Designing a minibinder against a DUF192 protein

Our target is a DUF192 domain-containing protein from Chitinimonas.

Here is its sequence: MRCHSAWSGAQRRIERVWLAETATERMQGLLGRPPLGENEAMLLKPCRLVHTLGMAYPLDLVFLDRHGRVRKLVQALRPARLAGCLAAQSTLELAAGRIAALGLVLGDVIELRPA

And here is our starting binder: DKKLKKELKKVIKKLEALIAKLIKKAGGKESFTVEDAFDDEDEEAYEKFMKDFEKHFNKFEKLFEKYVEKYGDPDDDDDDDEEINKFTKMFFFR

Predicted starting complex, target first:
Amino acid sequence: MRCHSAWSGAQRRIERVWLAETATERMQGLLGRPPLGENEAMLLKPCRLVHTLGMAYPLDLVFLDRHGRVRKLVQALRPARLAGCLAAQSTLELAAGRIAALGLVLGDVIELRPA
Amino acid sequence: DKKLKKELKKVIKKLEALIAKLIKKAGGKESFTVEDAFDDEDEEAYEKFMKDFEKHFNKFEKLFEKYVEKYGDPDDDDDDDEEINKFTKMFFFR
Repeated sequence: MRCHSAWSGAQRRIERVWLAETATERMQGLLGRPPLGENEAMLLKPCRLVHTLGMAYPLDLVFLDRHGRVRKLVQALRPARLAGCLAAQSTLELAAGRIAALGLVLGDVIELRPA
Repeated sequence: DKKLKKELKKVIKKLEALIAKLIKKAGGKESFTVEDAFDDEDEEAYEKFMKDFEKHFNKFEKLFEKYVEKYGDPDDDDDDDEEINKFTKMFFFR
């Protein structure tokens, strides 16, 4: 997986974003990896439905459409759950609490840039 | 070969049916969670749904690992089976 950063205009929102694009990368997700740090996220692309089977901790999810616009926010999705957004083309995963800490809201536009 | 793809498509259809049921129970909304589809008081129904989903998803994972070993990641091959490719592009995370 490659490392990027996430931006809204001139504002860097997330320092390190790991991009998971292949089906294998997206299927593994965070399993077998260290939990995301507070300045990290994983972007699954394409992705419009997320499960947390096999997770040991909750996650924050941000569903983004093809323009990078936030269409759905799910705070602290617990293990063994499902969440989805049919309008999404990608899903951003963060440590629980980070949506609130970063002030992410519906309609925000998130852009990835090479780190 | 042909048997692996057939079994994978079979479990994909079961998972798609479960997701469609979830979306319908959530009111057909564009975005949904399991909590949207089940009342807080109906935790038993939620747990049964998630158990059933997990059972079929575990089977899907085992078949998909074999699929990738034999045919490579579907995102790397232009001639991948359309049904399998469509499903994997809709989903994934753990």

Every structure and binding outcome here is predicted, and none has been measured.

We begin with M90L. The binder's Met90 lies against target Arg48 and forms backbone hydrogen bonds with it and Leu49. The predicted interaction is unaffected, so the starting design remains our baseline. Leucine keeps the Arg48 contacts, which may be enough.

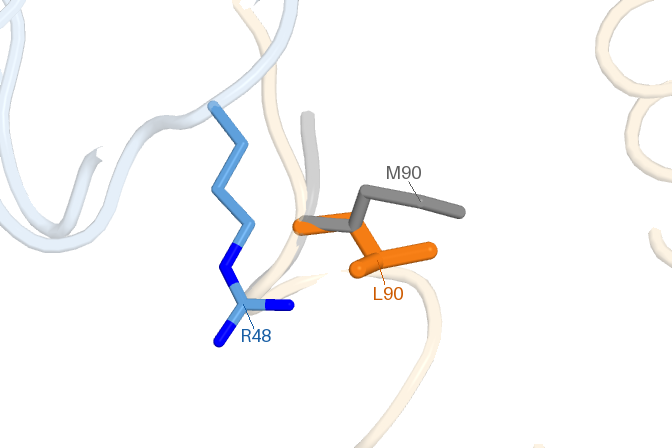
M90L beside target Arg48, with the old side chain in gray, the new in orange and the target in blue. Dashes in these pictures mark polar contacts in a single prediction; a bond that most other predictions lack is treated as absent in the text.

Next comes F53Y+F57L+F91R. These phenylalanines cover target His51, Leu53, Leu82 and Leu49. The computed verdict is inconsequential, and we keep the baseline. Tyr53 preserves its packing, Leu57 reaches only His51, and Arg91 hardly engages, suggesting that the rings at 57 and 91 are dispensable.

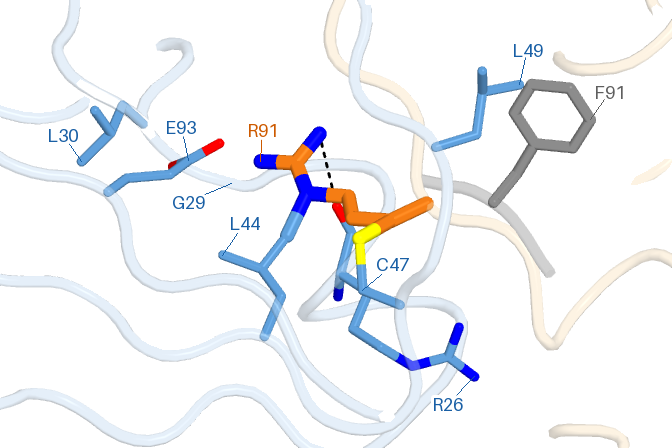
F91R with target Arg26, Cys47 and Leu49.

Now take Y46R, in the binder's second helix. Tyr46 rests on target Arg81 and hydrogen bonds to it and the Ala80 backbone. The variant is expected to bind more strongly, and becomes the baseline. Surprisingly, it brings two positive charges together. The binder's Val34 and Glu35 now settle against Arg81, so removing tyrosine may matter more than adding arginine.

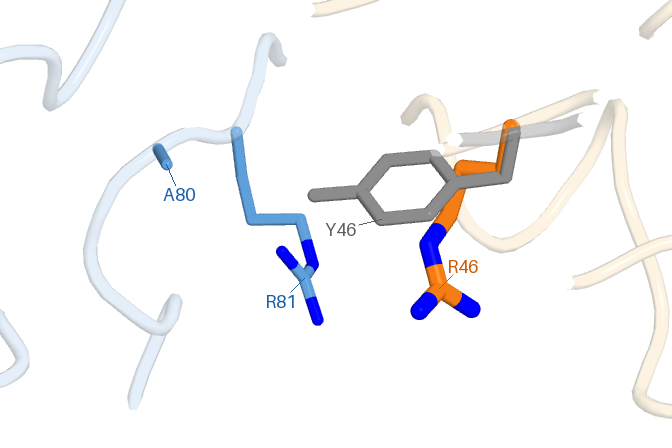
Y46R with target Ala80 and Arg81.

The next step is S31E+T33P+F64L. In the binder's strand, Ser31 touches target Lys72 and Thr33 touches Val74 and Ala83, while helical Phe64 covers Ala23 and Met27. For predicted binding, this is detrimental, and we discard it. Pro33 shifts to Lys72, and Leu64 loses Ala23. Proline suits strands poorly, though we cannot separate its effect.

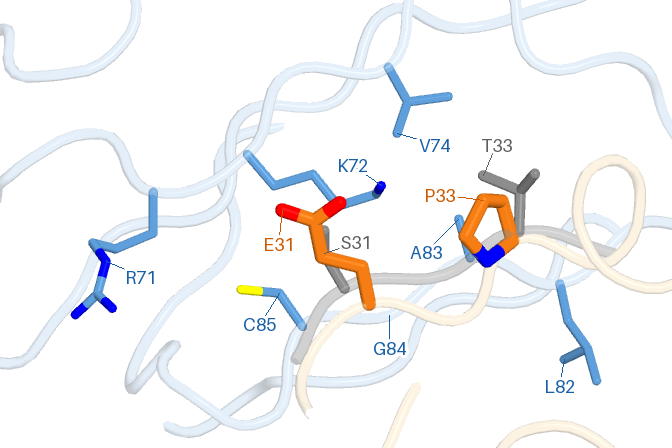
S31E+T33P with target Lys72, Val74 and Ala83.

Consider R46Y+E61N+F64Y. Arg46 sits near target Arg81, Glu61 touches Met27, and Phe64 touches Met27 and Ala23. This yields a binder predicted to grip less firmly, so the baseline stands. Tyr46 regains its hydrogen bonds, but Asn61 only grazes Met27, and binder positions 64 and 73 lose Ala23. Both the reversion and those losses may contribute.

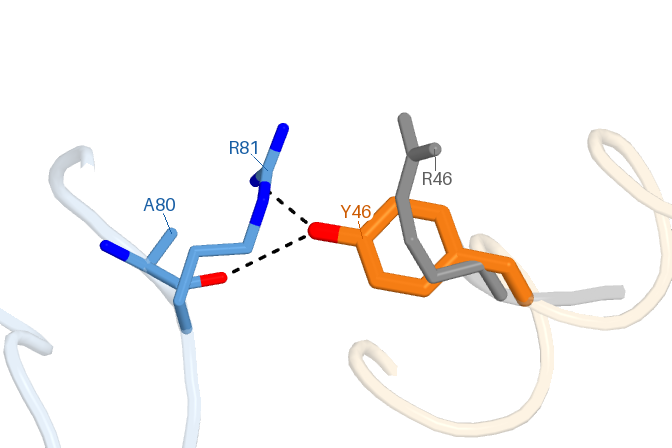
R46Y with target Ala80 and Arg81.

In D36K+F53Y+R94A, Asp36 starts without a steady partner, Phe53 touches target Leu53 and Leu82, and terminal Arg94 contacts Leu30, Leu31, His51, Leu53 and Met55. The modelled interaction is essentially unchanged, and nothing carries forward. Tyr53 adds a hydrogen bond to His51, while Ala94 largely lets go. These effects may cancel, or both may be small.

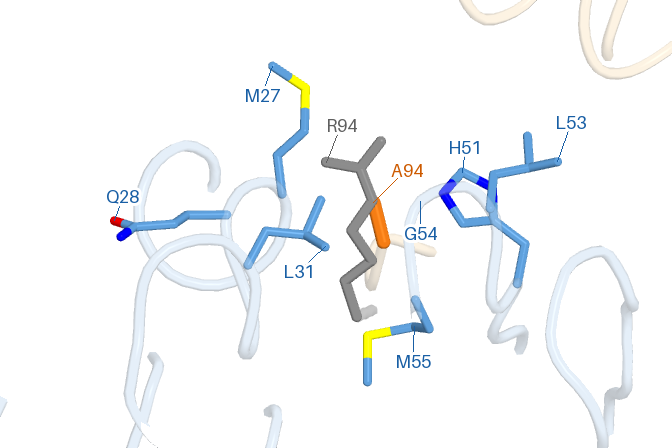
R94A with target Leu31, His51 and Met55.

What about F91G alone? Phe91, in the binder's tail, leans on target Leu49, and its backbone bonds to Arg26. The prediction comes back neutral, so the baseline stays. Glycine makes little contact and its neighbors lose some too, again suggesting that this ring adds little.

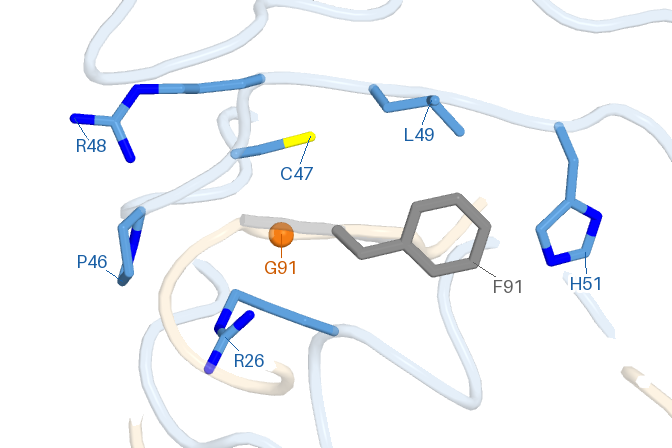
F91G with target Arg26, Arg48 and Leu49.

We turn to R46A+F57Y+F93M. Arg46 neighbors target Arg81, Phe57 touches His51 and Leu53, and Phe93 contacts His51 and the Arg26 backbone. Expected binding is on par with the baseline, which we retain. Tyr57 hydrogen bonds to His51, Met93 reaches target Leu44, Val50 and Glu93, and salt bridges to target Arg78 appear. Ala46 has no steady contact, consistent with arginine itself being unnecessary there.

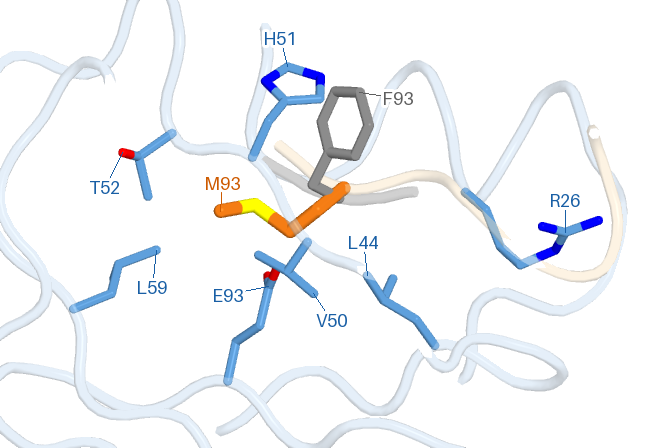
F93M with target Leu44, Val50, His51 and Glu93.

E54A changes a second-helix glutamate lying against target Leu53. As far as predicted binding goes, it is neutral and is left behind. Alanine still touches Leu53, so the contact probably needs no charge.

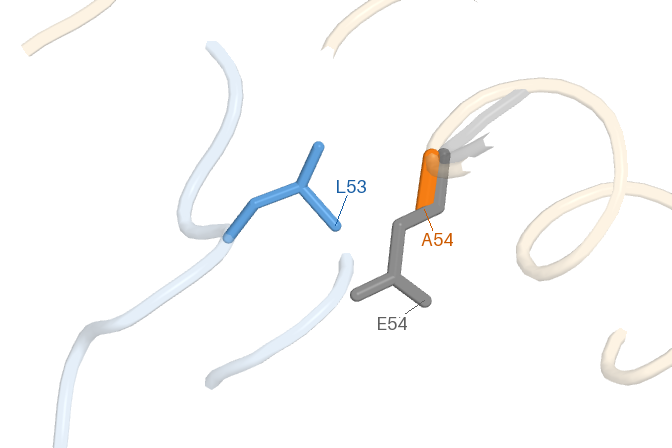
E54A with target Leu53.

Now E35D+D73E+F91G, all in loops. Glu35 forms a salt bridge with target Arg81, Asp73 touches Thr22 and hydrogen bonds to Ala23 and Thr24, and Phe91 meets Leu49 and Arg26. The resulting binder is predicted to grip more firmly, and becomes our baseline. Both acids keep their polar contacts, and the binder's Phe93 gains a backbone hydrogen bond to target His51. Since F91G alone is neutral, the resized acids may fit better, alone or together with glycine.

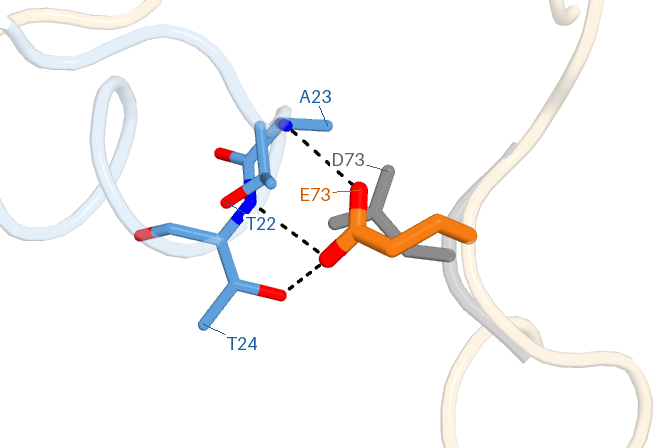
D73E with target Thr22, Ala23 and Thr24.

Our next step is L22D+E30F+S31Q. Leu22, in the first helix, touches target Leu82, Glu30 pairs with Arg71, and Ser31 meets Lys72 and Cys85. The predicted interaction suffers badly, and we drop these mutations. Phe30 lies against target Leu86 and Ala87, and Gln31 bonds to the Arg71 backbone, but the salt bridge is gone and Asp22 leaves Leu82. Losing a charge pair while putting a charge in a greasy patch could explain the damage.

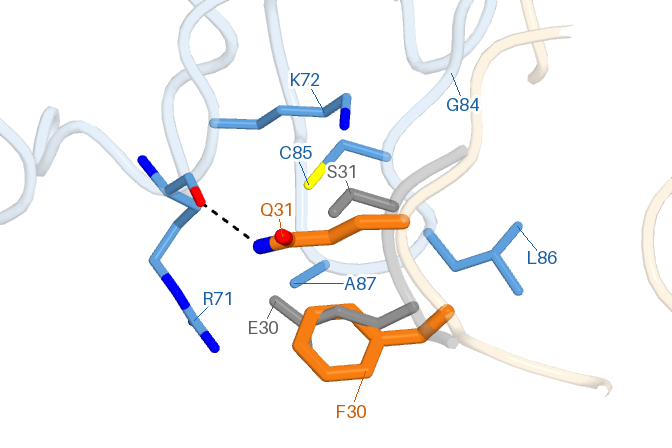
E30F+S31Q with target Arg71, Lys72, Cys85 and Leu86.

Take E30A+F53Q+R94Y. Glu30 pairs with target Arg71, Phe53 spans Leu53 and Leu82, and Arg94 touches Leu31, His51 and Leu53. The computed verdict is detrimental, so the baseline holds. Ala30 cannot form the salt bridge, Gln53 only brushes Leu82, and Tyr94 rests on target Leu31 and Met55. The missing charge pair and reduced hydrophobic packing are both plausible causes.

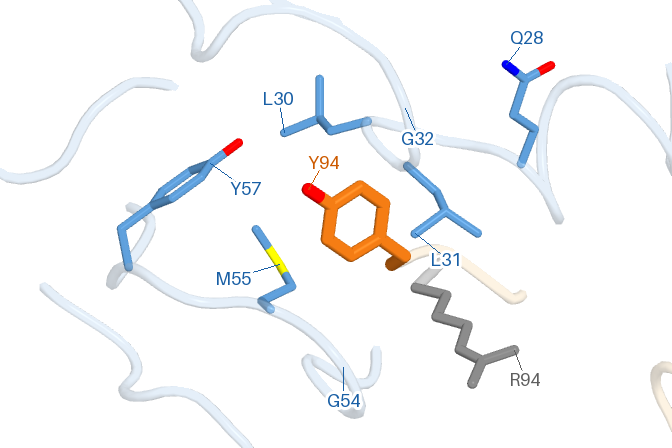
R94Y with target Leu31 and Met55.

Then comes V34Q+D36Q+E73L. Val34 contacts target Arg81 and the Leu82 backbone, Asp36 skims Lys72, and Glu73 hydrogen bonds to Ala23 and Thr24. The variant is expected to bind far more weakly, and we set it aside. Gln34 adds a hydrogen bond to Leu82, but Leu73 makes none, and the binder's Asp35 loses its salt bridge. An acid at 73 probably caps the start of the target helix, which leucine cannot do, although this step does not isolate that effect.

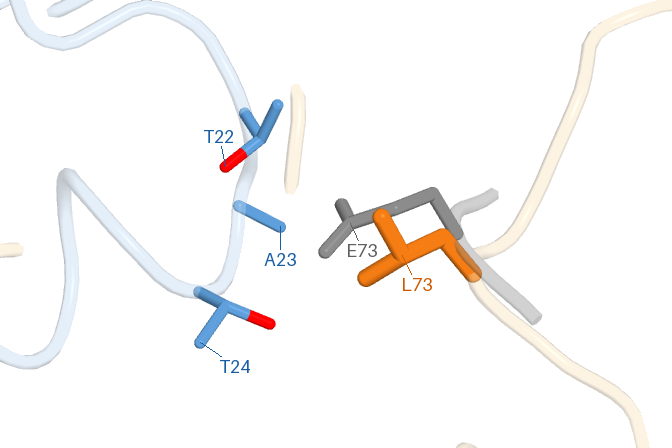
E73L with target Thr22, Ala23 and Thr24.

In D36E+F57M+D79E, Asp36 scarcely reaches target Lys72, Phe57 covers His51 and Leu53, and Asp79 has no steady partner. For predicted binding, the combination is beneficial, and it becomes the baseline. Glu36 forms a salt bridge with Lys72, Met57 preserves the packing, and Glu79 stays unengaged. The binder's Arg94 also gains hydrogen bonds to His51 and Leu53. Glutamate's extra reach is an attractive explanation, but it is not tested alone.

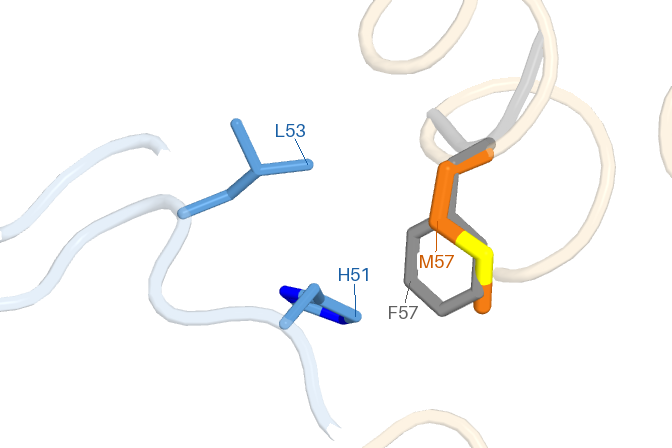
F57M with target His51 and Leu53.

Now consider S31E+D35N+F93T. Ser31 touches target Lys72 and Cys85, Asp35 pairs with Arg81, and Phe93 contacts Arg26, Met27 and the His51 backbone. This gives a looser predicted grip, so we keep the baseline. Glu31 loses Cys85, Asn35 offers Arg81 only a hydrogen bond, and Thr93 touches only target Leu44. The binder's Glu30 loses its salt bridge too, so weaker charge pairing may be responsible.

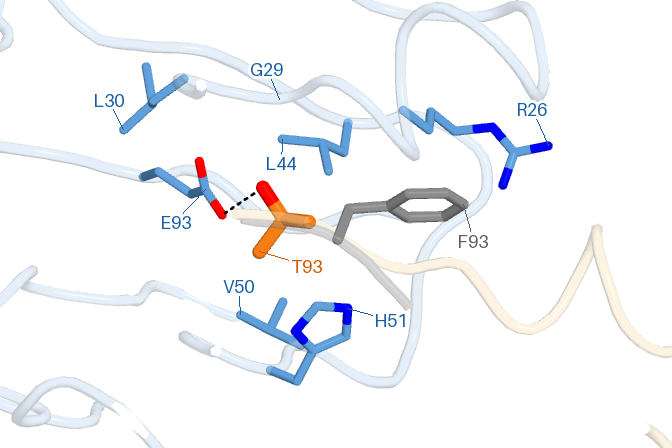
F93T with target Arg26, Leu44 and His51.

M90L+F92L+F93A alters the binder's far end. Met90 contacts target Arg48 and Leu49, Phe92 contacts Leu49 and His51, and Phe93 covers Arg26 and Met27. The modelled interaction is unaffected, as is our baseline. Leu90 keeps a backbone bond to Arg48, Leu92 rests on His51, and Ala93 makes little contact. Apparently neither ring is essential.

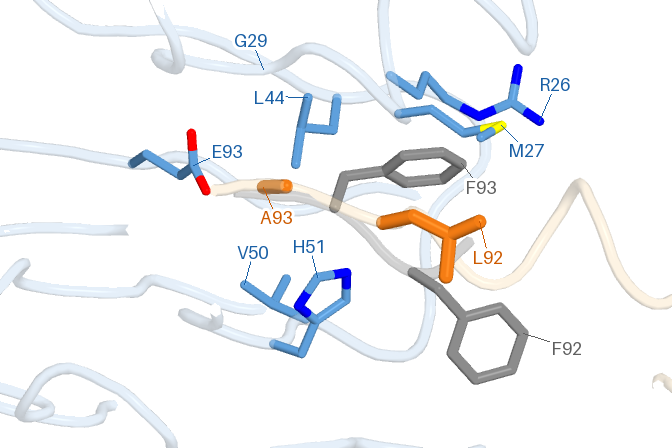
F92L+F93A with target Arg26, Met27 and His51.

Next is G91Y+F92M+R94N. Gly91 hardly meets the target, Phe92 contacts target Leu49 and His51, and Arg94 hydrogen bonds to Leu30, His51 and Leu53. The predicted effect is inconsequential, and we adopt none of it. Tyr91 takes over Leu49, Met92 moves to target Arg26 and Met27, and Asn94 retains only Leu31. The tail seems to have several comparable arrangements.

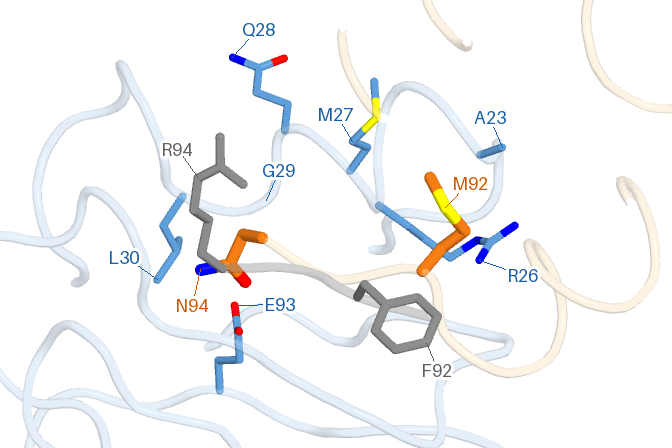
F92M+R94N with target Arg26, Met27 and Leu30.

With T33V we return to the strand, where Thr33 touches target Val74 and Ala83. Expected binding matches the baseline, so threonine stays. Similarly shaped valine keeps both contacts, suggesting that the hydroxyl matters little.

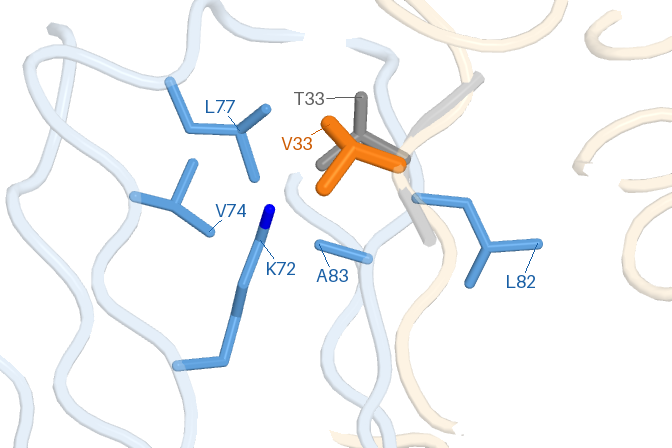
T33V with target Val74 and Ala83.

The best design overall therefore carries E35D+D36E+Y46R+F57M+D73E+D79E+F91G, and it is predicted to bind far better than the start.

Here is its sequence: DKKLKKELKKVIKKLEALIAKLIKKAGGKESFTVDEAFDDEDEEAREKFMKDFEKHMNKFEKLFEKYVEKYGEPDDDDEDDEEINKFTKMGFFR

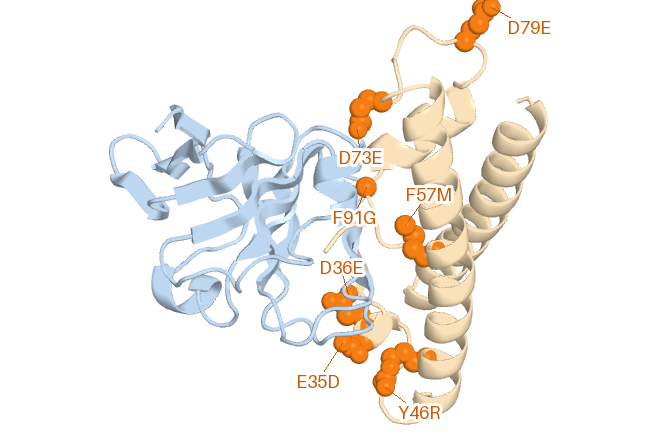
The final complex, with the target in pale blue, the binder in pale orange and side chains that differ from the start as orange spheres.

So what does this target want? Most mutations come in groups, so the lessons for single positions are inferences. The predictions favor acids at binder positions 30, 35 and 36, facing target Arg71, Arg81 and Lys72, with glutamate supplying the reach at 36. They also favor an acid at 73, where the target helix begins at Ala23.

The favored design pairs its backbone at 30, 32 and 34 with target Leu86, Gly84 and Leu82. It covers target His51, Leu53 and Leu82 with largely hydrophobic side chains at 22, 53 and 57, and target Ala23 and Met27 with phenylalanine at 64. Threonine or valine suits binder position 33, arginine fares better than tyrosine at 46, and positions 90 to 94 tolerate considerable variety.

The predictions argue against combinations that remove the acids at 30, 35 or 73, put aspartate at 22 or glutamine at 53, or bring glutamate at 31 or proline at 33 into the binder's strand.